# Interface mutations in a minibinder against Immunity protein 8

Target, Immunity protein 8 from Actinomycetes: MHAEIRYLHTPDMEPDTYVPDDPDRFLFLVQMLAGPVGEPGEESFDFEVCTPGWLHQQVQQDGLRNGRHHVIVDTFDWPALQTYFQNLVATCTGADWNEVSAKLARYGRWEFEDYTPAPDKA

Starting binder, 65 residues: QKRERLFIFLTPNGIKVYEYEGKKMKLIEKYKPEKKVEDVVEKYRKLGYTRIRVVISQLYLNENQ

Backbone model:
């Protein structure tokens, strides 16, 4: 089973016109909506795209930072980021969606990583 | 019950509500920073949305730690 990207959502900015106020210190969210190839449905995997300068500033303020779900870049390059996400989903394969989504969750914040489903008795 | 998914993005500048269906994302509402996100969630639950995800901006977390 392979995942495909259904949508890359950037609620903080518009990629076609985005110019960071500080090219050395920026951060924005990428919400990747991905689902199984040839099947309906998708789940979100969130990535914090940022520069080393932005991370440095956070570490100076807080002393340390867990880097999970971060994508660290030198510059804003939307085509390069799109290529990164395409390659990520191409390498995260498995027998079923549970395996694929578990692999994707190593890199992006999965919407269900803390979810406990209610018992189904209907 | 609605098939569309909602993403409610909480930022320092306010709340953005996005509706997702059929591989299309649409901004449908914005609220000022004073709006409580719980009230926005309840509004859309009453409208029949069952897949609502609140996403908190990293920038919001840094300002409100």
């Amino acid at each position: 089973m392979h995942a495909e990207i259904r949508y890359l959502h950037t609620p903080d900015m518009e990629p076609d016109t985005y110019v960071p106020d500080d090219p050395d210190r920026f951060l924005f969210l990428v919400q990747m909506l991905a689902g199984p190839v040839g099947e309906p449905g998708e789940e979100s995997f969130d990535f914090e795209v940022c520069t080393p300068g932005w991370l440095h500033q956070q570490v100076q303020q807080d002393g340390l930072r867990n880097g999970r779900h971060h994508v660290i870049v030198d510059t804003f390059d939307w085509p390069a980021l799109q290529t990164y996400f395409q390659n990520l989903v191409a390498t995260c394969t498995g027998a079923d969606w549970n395996e694929v989504s578990a692999k994707l969750a190593r890199y992006g914040r999965w919407e269900f990583e803390d979810y406990t489903p209610a018992p189904d008795k209907a | 019950q609605k098939r569309e998914r909602l993403f409610i993005f909480l930022t320092p500048n306010g709340i953005k509500v996005y509706e997702y269906e059929g591989k299309k994302m649409k901004l449908i509402e914005k609220y000022k920073p004073e709006k409580k996100v719980e009230d926005v969630v309840e509004k859309y639950r009453k409208l029949g949305y069952t897949r609502i995800r609140v996403v908190i901006s990293q920038l919001y977390l840094n300002e409100n730690q």

The structures and the effect of every sequence change were inferred from computed predictions, not measured.

The site lay across the target's strands and adjoining loops, where Tyr7, His9, Pro11, Leu27, Leu29 and Leu33 offered packing surfaces and Glu4, Asp12, Glu42 and Glu111 supplied negative charge. The binder met it with four strands, a loop and its second helix. Each round mutated the best binder so far, called the reference.

## First strand, second helix and neighboring sites

Round 1, p.Phe9Tyr + p.Ser57Thr + p.Gln58Glu, gave higher predicted affinity than the starting design. With its added hydroxyl, binder Tyr9 hydrogen-bonded to target Gln31 while lying against His9 and Pro11. Binder Thr57 packed against target Pro11 and hydrogen-bonded to Asp12, which serine had only grazed. In the helix, binder Glu58 left target Trp54 and formed a salt bridge with target Arg65. The added polar pairing may have helped, and all three mutations were carried forward.

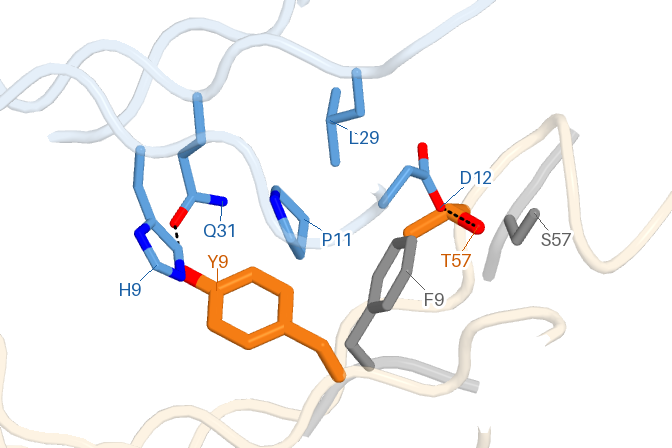
Binder p.Phe9Tyr + p.Ser57Thr beside target His9, Pro11, Asp12 and Gln31, with old side chains gray, new ones orange and target residues blue. These views use one predicted model apiece and draw its polar contacts as dashes; the description keeps to bonds found in a majority of the models.

In round 2, p.Lys23Asp + p.Val55Arg + p.Glu58His made predicted affinity much lower. No reliable binding arrangement emerged. The mutations removed the salt-bridge partners of target Glu4 and Arg65, a plausible cost, and put a bulky charge near target Leu29.

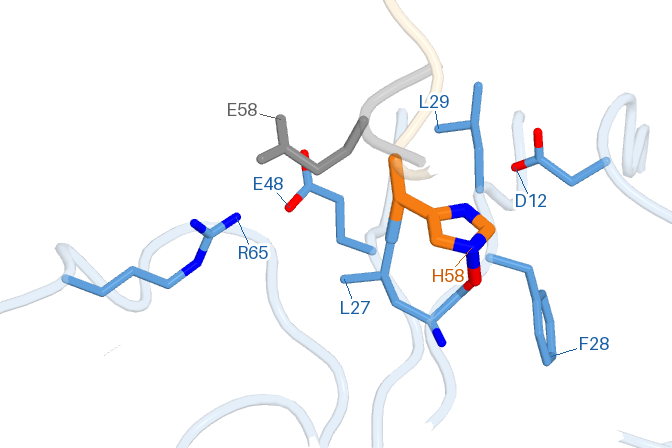
Binder p.Glu58His with target Leu27, Leu29, Glu48 and Arg65.

Round 3 introduced p.Lys23Leu + p.Glu58Asp + p.Leu59Gln, and predicted affinity was far lower. Binder Leu23 still touched target Arg6 but could not pair with Glu4. The binder's shorter Asp58 lost target Arg65 and sat near the like-charged Glu48, while binder Gln59 exchanged packing against target Leu27 for a backbone hydrogen bond. Poorer charge matching was a likely contributor.

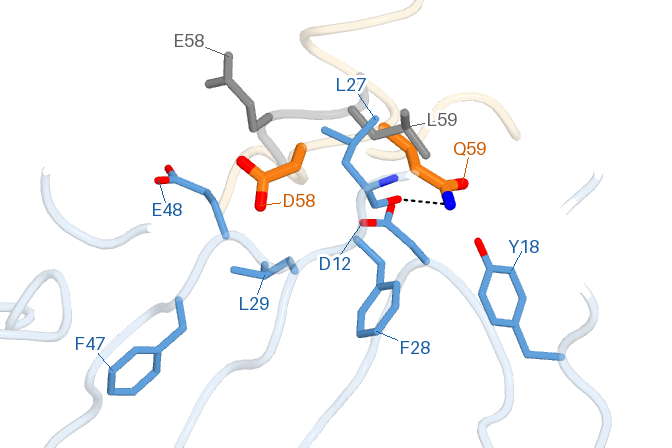
Binder p.Glu58Asp + p.Leu59Gln near target Asp12, Leu27, Leu29 and Glu48.

With p.Tyr20Arg + p.Glu58His + p.Asn62Ser in round 4, predicted affinity was again much lower. Binder Arg20 formed a salt bridge with target Glu42, but binder Arg5 lost its hold on that residue, suggesting competition between the arginines. The helix also gave up its polar links to target Arg65 and Gln58.

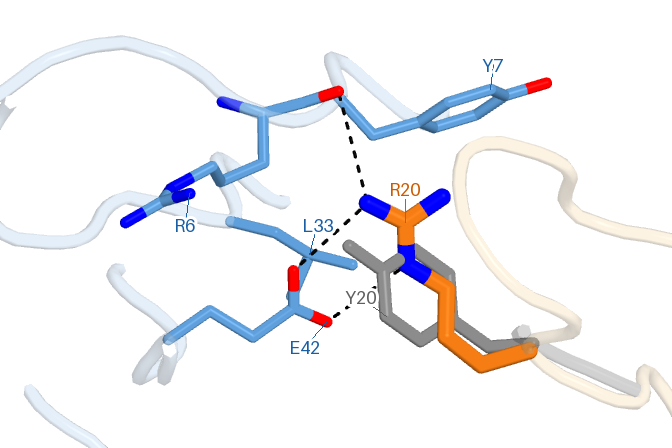
Binder p.Tyr20Arg among target Arg6, Tyr7, Leu33 and Glu42.

## Around the hairpin of the second and third strands

Round 5, p.Tyr20Phe + p.Lys23Arg, yielded higher predicted affinity. Lacking the hydroxyl, binder Phe20 lost the hydrogen bond to target Glu42, but its ring now met Tyr7 as well as Leu33 and Glu42. Binder Arg23 kept the salt bridge to target Glu4 and added a hydrogen bond to the Ile5 backbone. Either the ring packing or arginine's greater hydrogen-bonding capacity could have been responsible, and both mutations joined the reference.

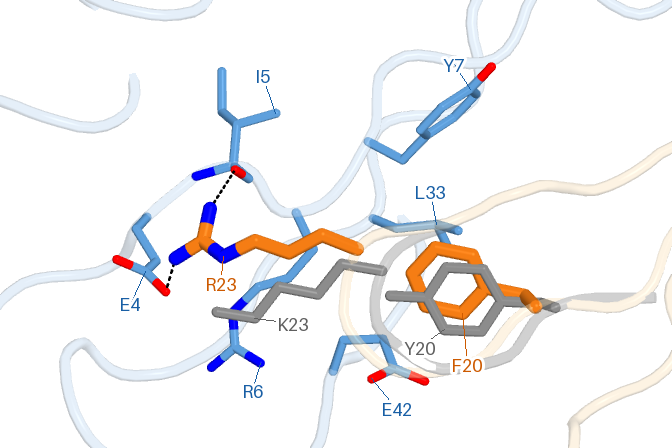
Binder p.Tyr20Phe + p.Lys23Arg with target Glu4, Ile5, Tyr7, Leu33 and Glu42.

For p.Tyr18Ser + p.Gly22Glu + p.Met25Ile in round 6, predicted affinity was far lower. Binder Ser18 scarcely reached target His9, against which tyrosine had rested, and binder Arg53 lost its salt bridge to target Glu111. Binder Ile25 kept methionine's partners. Replacing the flexible glycine may also have strained the binder's loop.

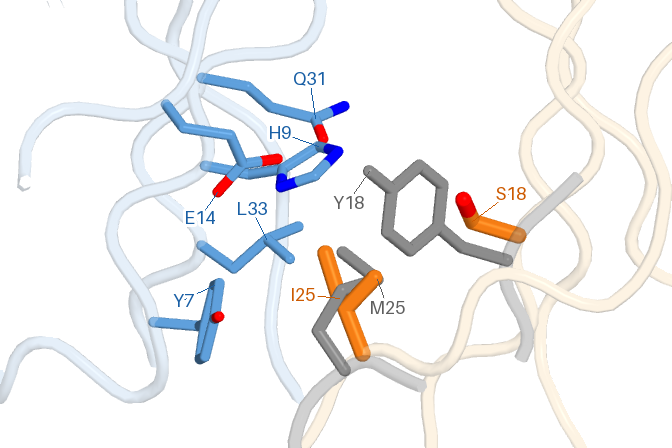
Binder p.Tyr18Ser + p.Met25Ile beside target Tyr7, His9 and Leu33.

Round 7 combined p.Lys16Ile + p.Tyr18Gln + p.Arg23Asp and left predicted affinity much lower. The binder could not be placed with confidence. Isoleucine could not supply lysine's hydrogen bond to the target Pro11 backbone, and aspartate would be expected to repel target Glu4.

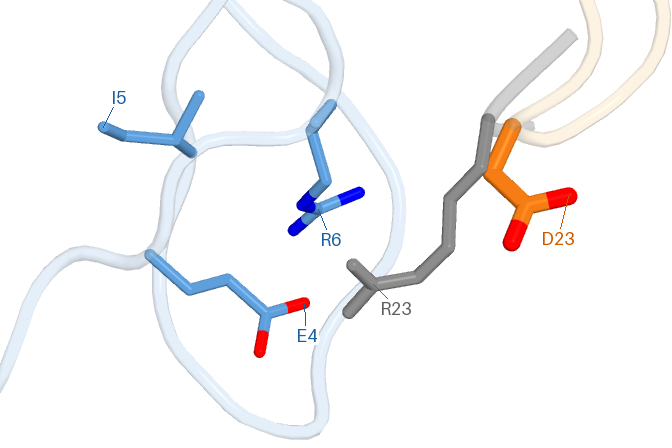
Binder p.Arg23Asp, laid onto the reference pose, with target Glu4, Ile5 and Arg6.

In round 8, p.Lys16Arg + p.Met25Leu also gave far lower predicted affinity. In the reference, these positions had engaged the target Pro11 backbone and the target Tyr7 and His9 surface, respectively. Both mutations were conservative, so exact shape may have mattered, but there was no dependable complex to inspect.

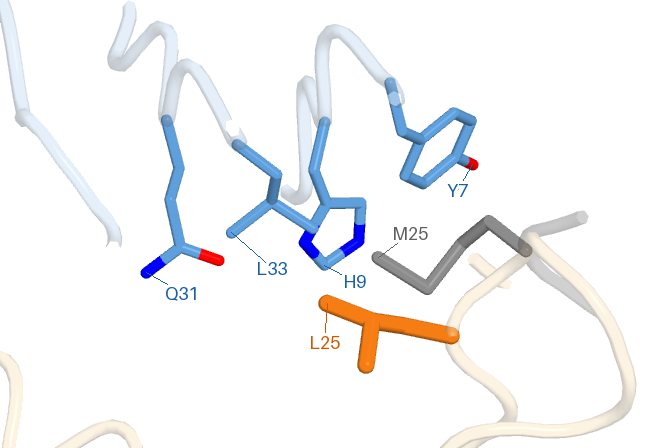
Binder p.Met25Leu near target Tyr7, His9, Gln31 and Leu33.

Round 9, p.Tyr18Gln + p.Met25Asp + p.Gln65Arg, had lower predicted affinity than the reference. Binder Gln18 and Asp25 hydrogen-bonded to target His9 and Tyr7, respectively, but neither retained the packing against His9. The binder's new terminal arginine bonded to target Gln58, Gln61 and Asp62, though close to the positive target Arg65. These polar gains apparently did not offset the losses, which included the salt bridge from binder Arg5 to target Glu42.

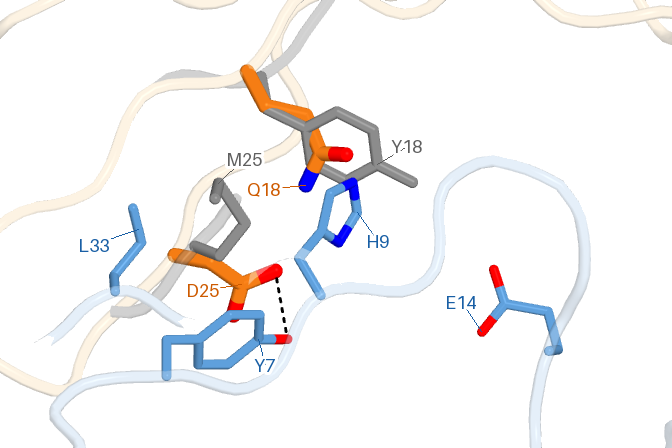
Binder p.Tyr18Gln + p.Met25Asp with target Tyr7, His9 and Glu14.

## The target's acidic loops and adjoining strands

Under p.Thr57Asp + p.Asn62Leu in round 10, predicted affinity was much lower. The binder adopted a different pose, with its Asp57 paired to target Arg6 and its Leu62 lacking a consistent partner. In the original pose, the aspartate would have faced target Asp12, so repulsion may have driven the move.

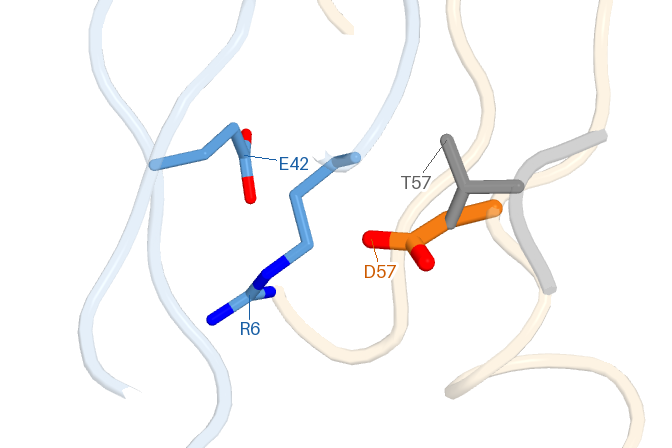
Binder p.Thr57Asp near target Arg6 and Glu42, with the reference binder laid onto the new pose.

Round 11 brought p.Arg5Glu + p.Pro12Ala + p.Glu58Ala and far lower predicted affinity. The modelled placement was unreliable. Binder Arg5 had bridged target Glu42 and Glu111, making its charge reversal a likely liability, and alanine at binder position 58 could not pair with target Arg65.

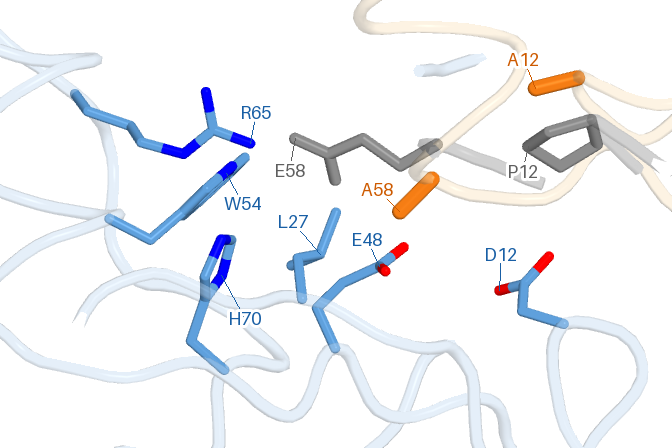
Binder p.Pro12Ala + p.Glu58Ala with target Asp12, Leu27, Glu48 and Arg65.

After p.Phe20Lys + p.Met25Arg in round 12, predicted affinity was much lower. The pose shifted, and neither position packed against target Tyr7 any longer. Binder Lys20 paired with target Glu42 while binder Arg5 lost its links to target Glu42 and Glu111, echoing the apparent competition in round 4.

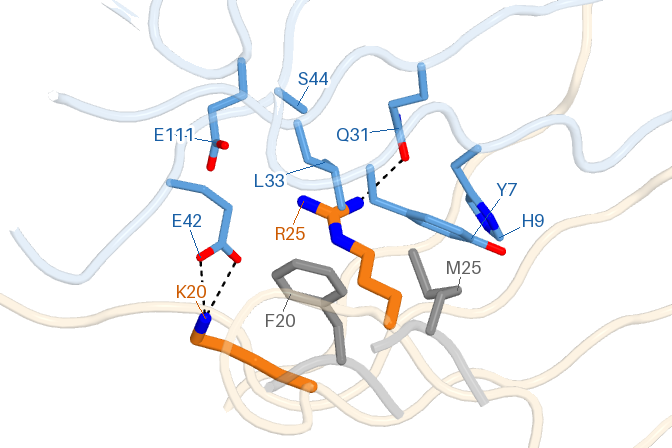
Binder p.Phe20Lys + p.Met25Arg among target Tyr7, Gln31, Leu33 and Glu42.

Round 13, p.Tyr9Phe + p.Glu58Gln, left predicted affinity essentially unchanged, and the reference was retained. Binder Phe9 traded the hydrogen bond to target Gln31 for packing against Leu29. Binder Gln58 hydrogen-bonded to target Arg65 and regained Trp54, while binder Arg53 lost polar contacts. Because these reversions were tolerated together, binder Thr57 may have mattered most in round 1, although it was never tested alone.

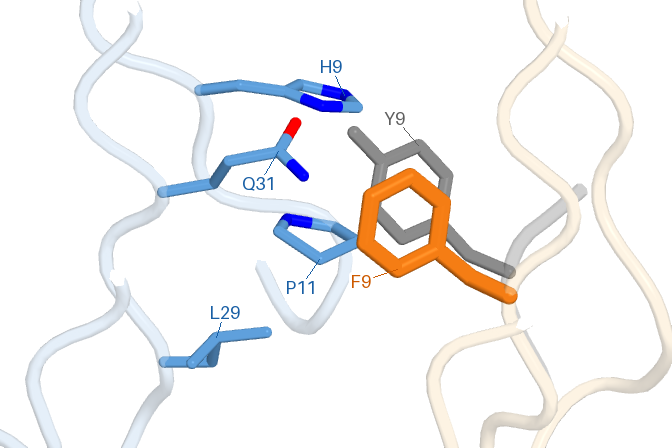
Binder p.Tyr9Phe beside target His9, Pro11, Leu29 and Gln31.

In round 14, p.Phe20Asp + p.Gly22Tyr + p.Met25His produced lower predicted affinity. Binder Tyr22 reached target Glu39 and Pro40, and binder His25 hydrogen-bonded to the target Arg6 backbone. However, binder Asp20 placed a negative charge beside target Glu42, and binder Arg5 lost its bonds there, which probably outweighed the additions.

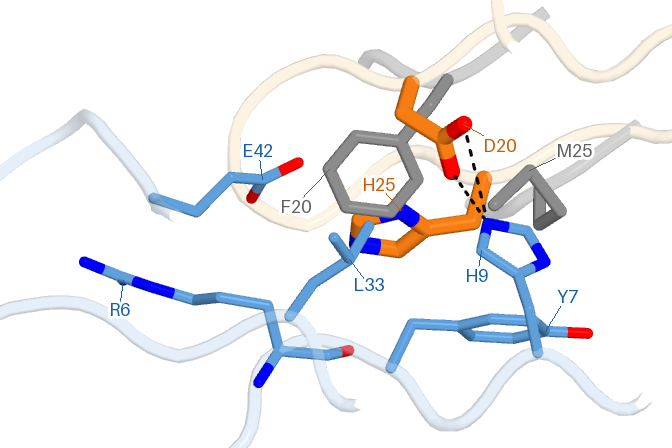
Binder p.Phe20Asp + p.Met25His with target Arg6, Tyr7, His9 and Glu42.

## Fourth strand, loops and helix

Round 15 applied p.Pro12Asn + p.Tyr18Lys + p.Arg53Leu, with far lower predicted affinity as the result. Leucine could not reproduce the bonds from binder Arg53 to target Ser44, Asp46 and Glu111. The binder took a different pose in which its Lys18 paired with target Glu111, consistent with that acidic patch favoring a positive partner.

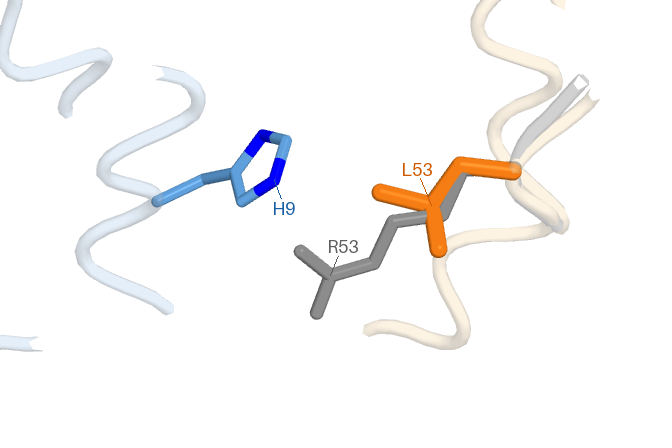
Binder p.Arg53Leu near target His9, with the reference binder laid onto the new pose.

With p.Tyr9Phe + p.Lys16Met + p.Val55Met in round 16, predicted affinity was much lower. No trustworthy complex was obtained. Since binder Phe9 had been tolerated in round 13, likelier causes were the loss of lysine's hydrogen bond to target Pro11 or crowding by binder Met55 near target Leu29 and Gln31.

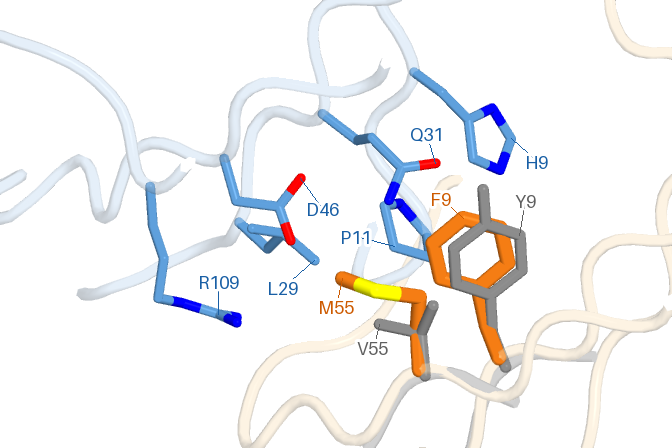
Binder p.Tyr9Phe + p.Val55Met, laid onto the reference pose, with target His9, Pro11, Leu29 and Gln31.

Round 17, p.Gly22Glu + p.Val55Ala, sent predicted affinity far lower. Both original residues had only brushed the target, so their direct contacts did not explain the drop. Elsewhere, binder Arg53 lost its salt bridge to target Glu111 and binder Leu59 came away from target Leu27, suggesting an indirect effect.

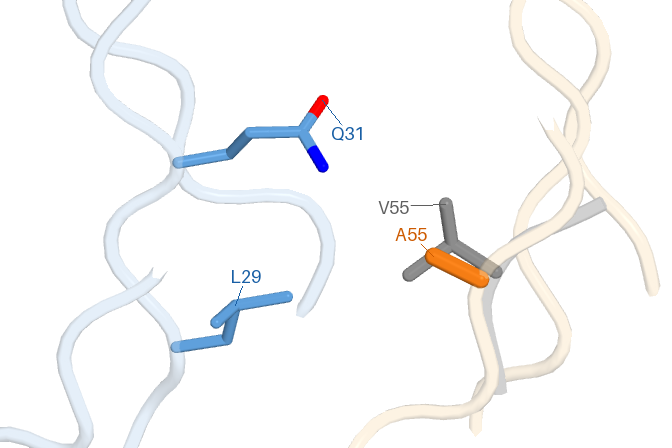
Binder p.Val55Ala beside target Leu29 and Gln31.

In round 18, p.Pro12Ala + p.Lys26Glu + p.Asn62Leu gave higher predicted affinity, and all three mutations were kept. Binder Leu62 replaced asparagine's hydrogen bond to target Gln58 with packing against target Trp54, whose broad ring suits a nonpolar partner. Binder Ala12 remained at the margin of target Asp12, and binder Glu26 made no lasting contact. Leucine thus offered the most visible explanation, though its effect was not isolated and it had not rescued round 10.

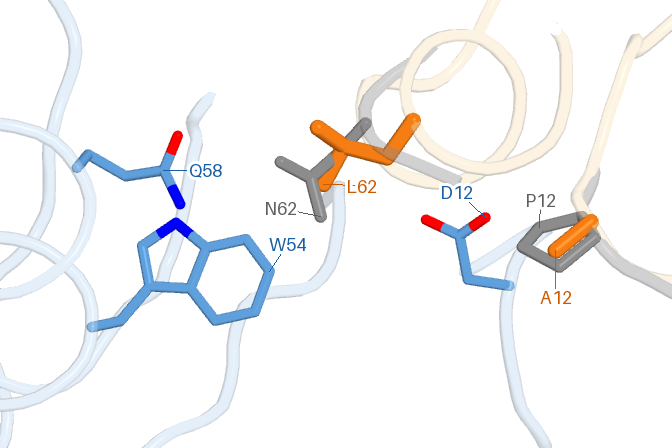
Binder p.Pro12Ala + p.Asn62Leu with target Asp12, Trp54 and Gln58.

## The whole interface

The best design carried the mutations of rounds 1, 5 and 18. Its interface was confidently modelled, and its predicted affinity was much higher than that of the starting binder.

Final binder: QKRERLFIYLTANGIKVYEFEGRKMELIEKYKPEKKVEDVVEKYRKLGYTRIRVVITELYLLENQ

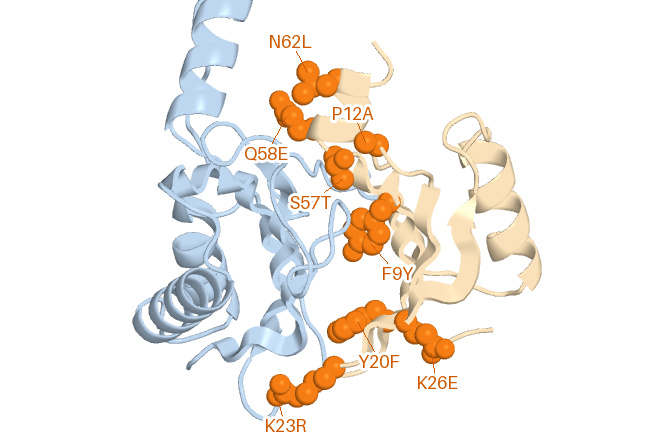
The final complex, with the target pale blue, the binder pale orange and side chains that differ from the start shown as orange spheres.

Because mutations always came in groups, preferences at single positions remained inferences. The predictions favored positive side chains facing the target's acidic patches: binder Arg5 at target Glu42 and Glu111, binder Arg53 at target Glu111, and binder Arg23 at target Glu4. They also favored retaining the hydrogen bonds from binder Lys16 and Thr57 to the target's Pro11 backbone and Asp12, respectively.

Over target Tyr7, His9, Pro11 and Leu33, the preferred binder surface was aromatic or nonpolar, comprising Phe7 (never varied), tyrosine or phenylalanine at position 9, Tyr18, Phe20 and Met25. In the helix, binder Leu59 and Leu62 together covered target Leu27 and Trp54, while glutamate or glutamine at binder position 58 reached target Arg65.

The predictions disfavored binders with acidic residues at positions 5, 23 or 57, either charge at 20 or 25, or replacements for Lys16, Tyr18, Gly22, Met25, Arg53 or Val55. New polar contacts generally did not compensate when the existing packing and salt bridges were disturbed.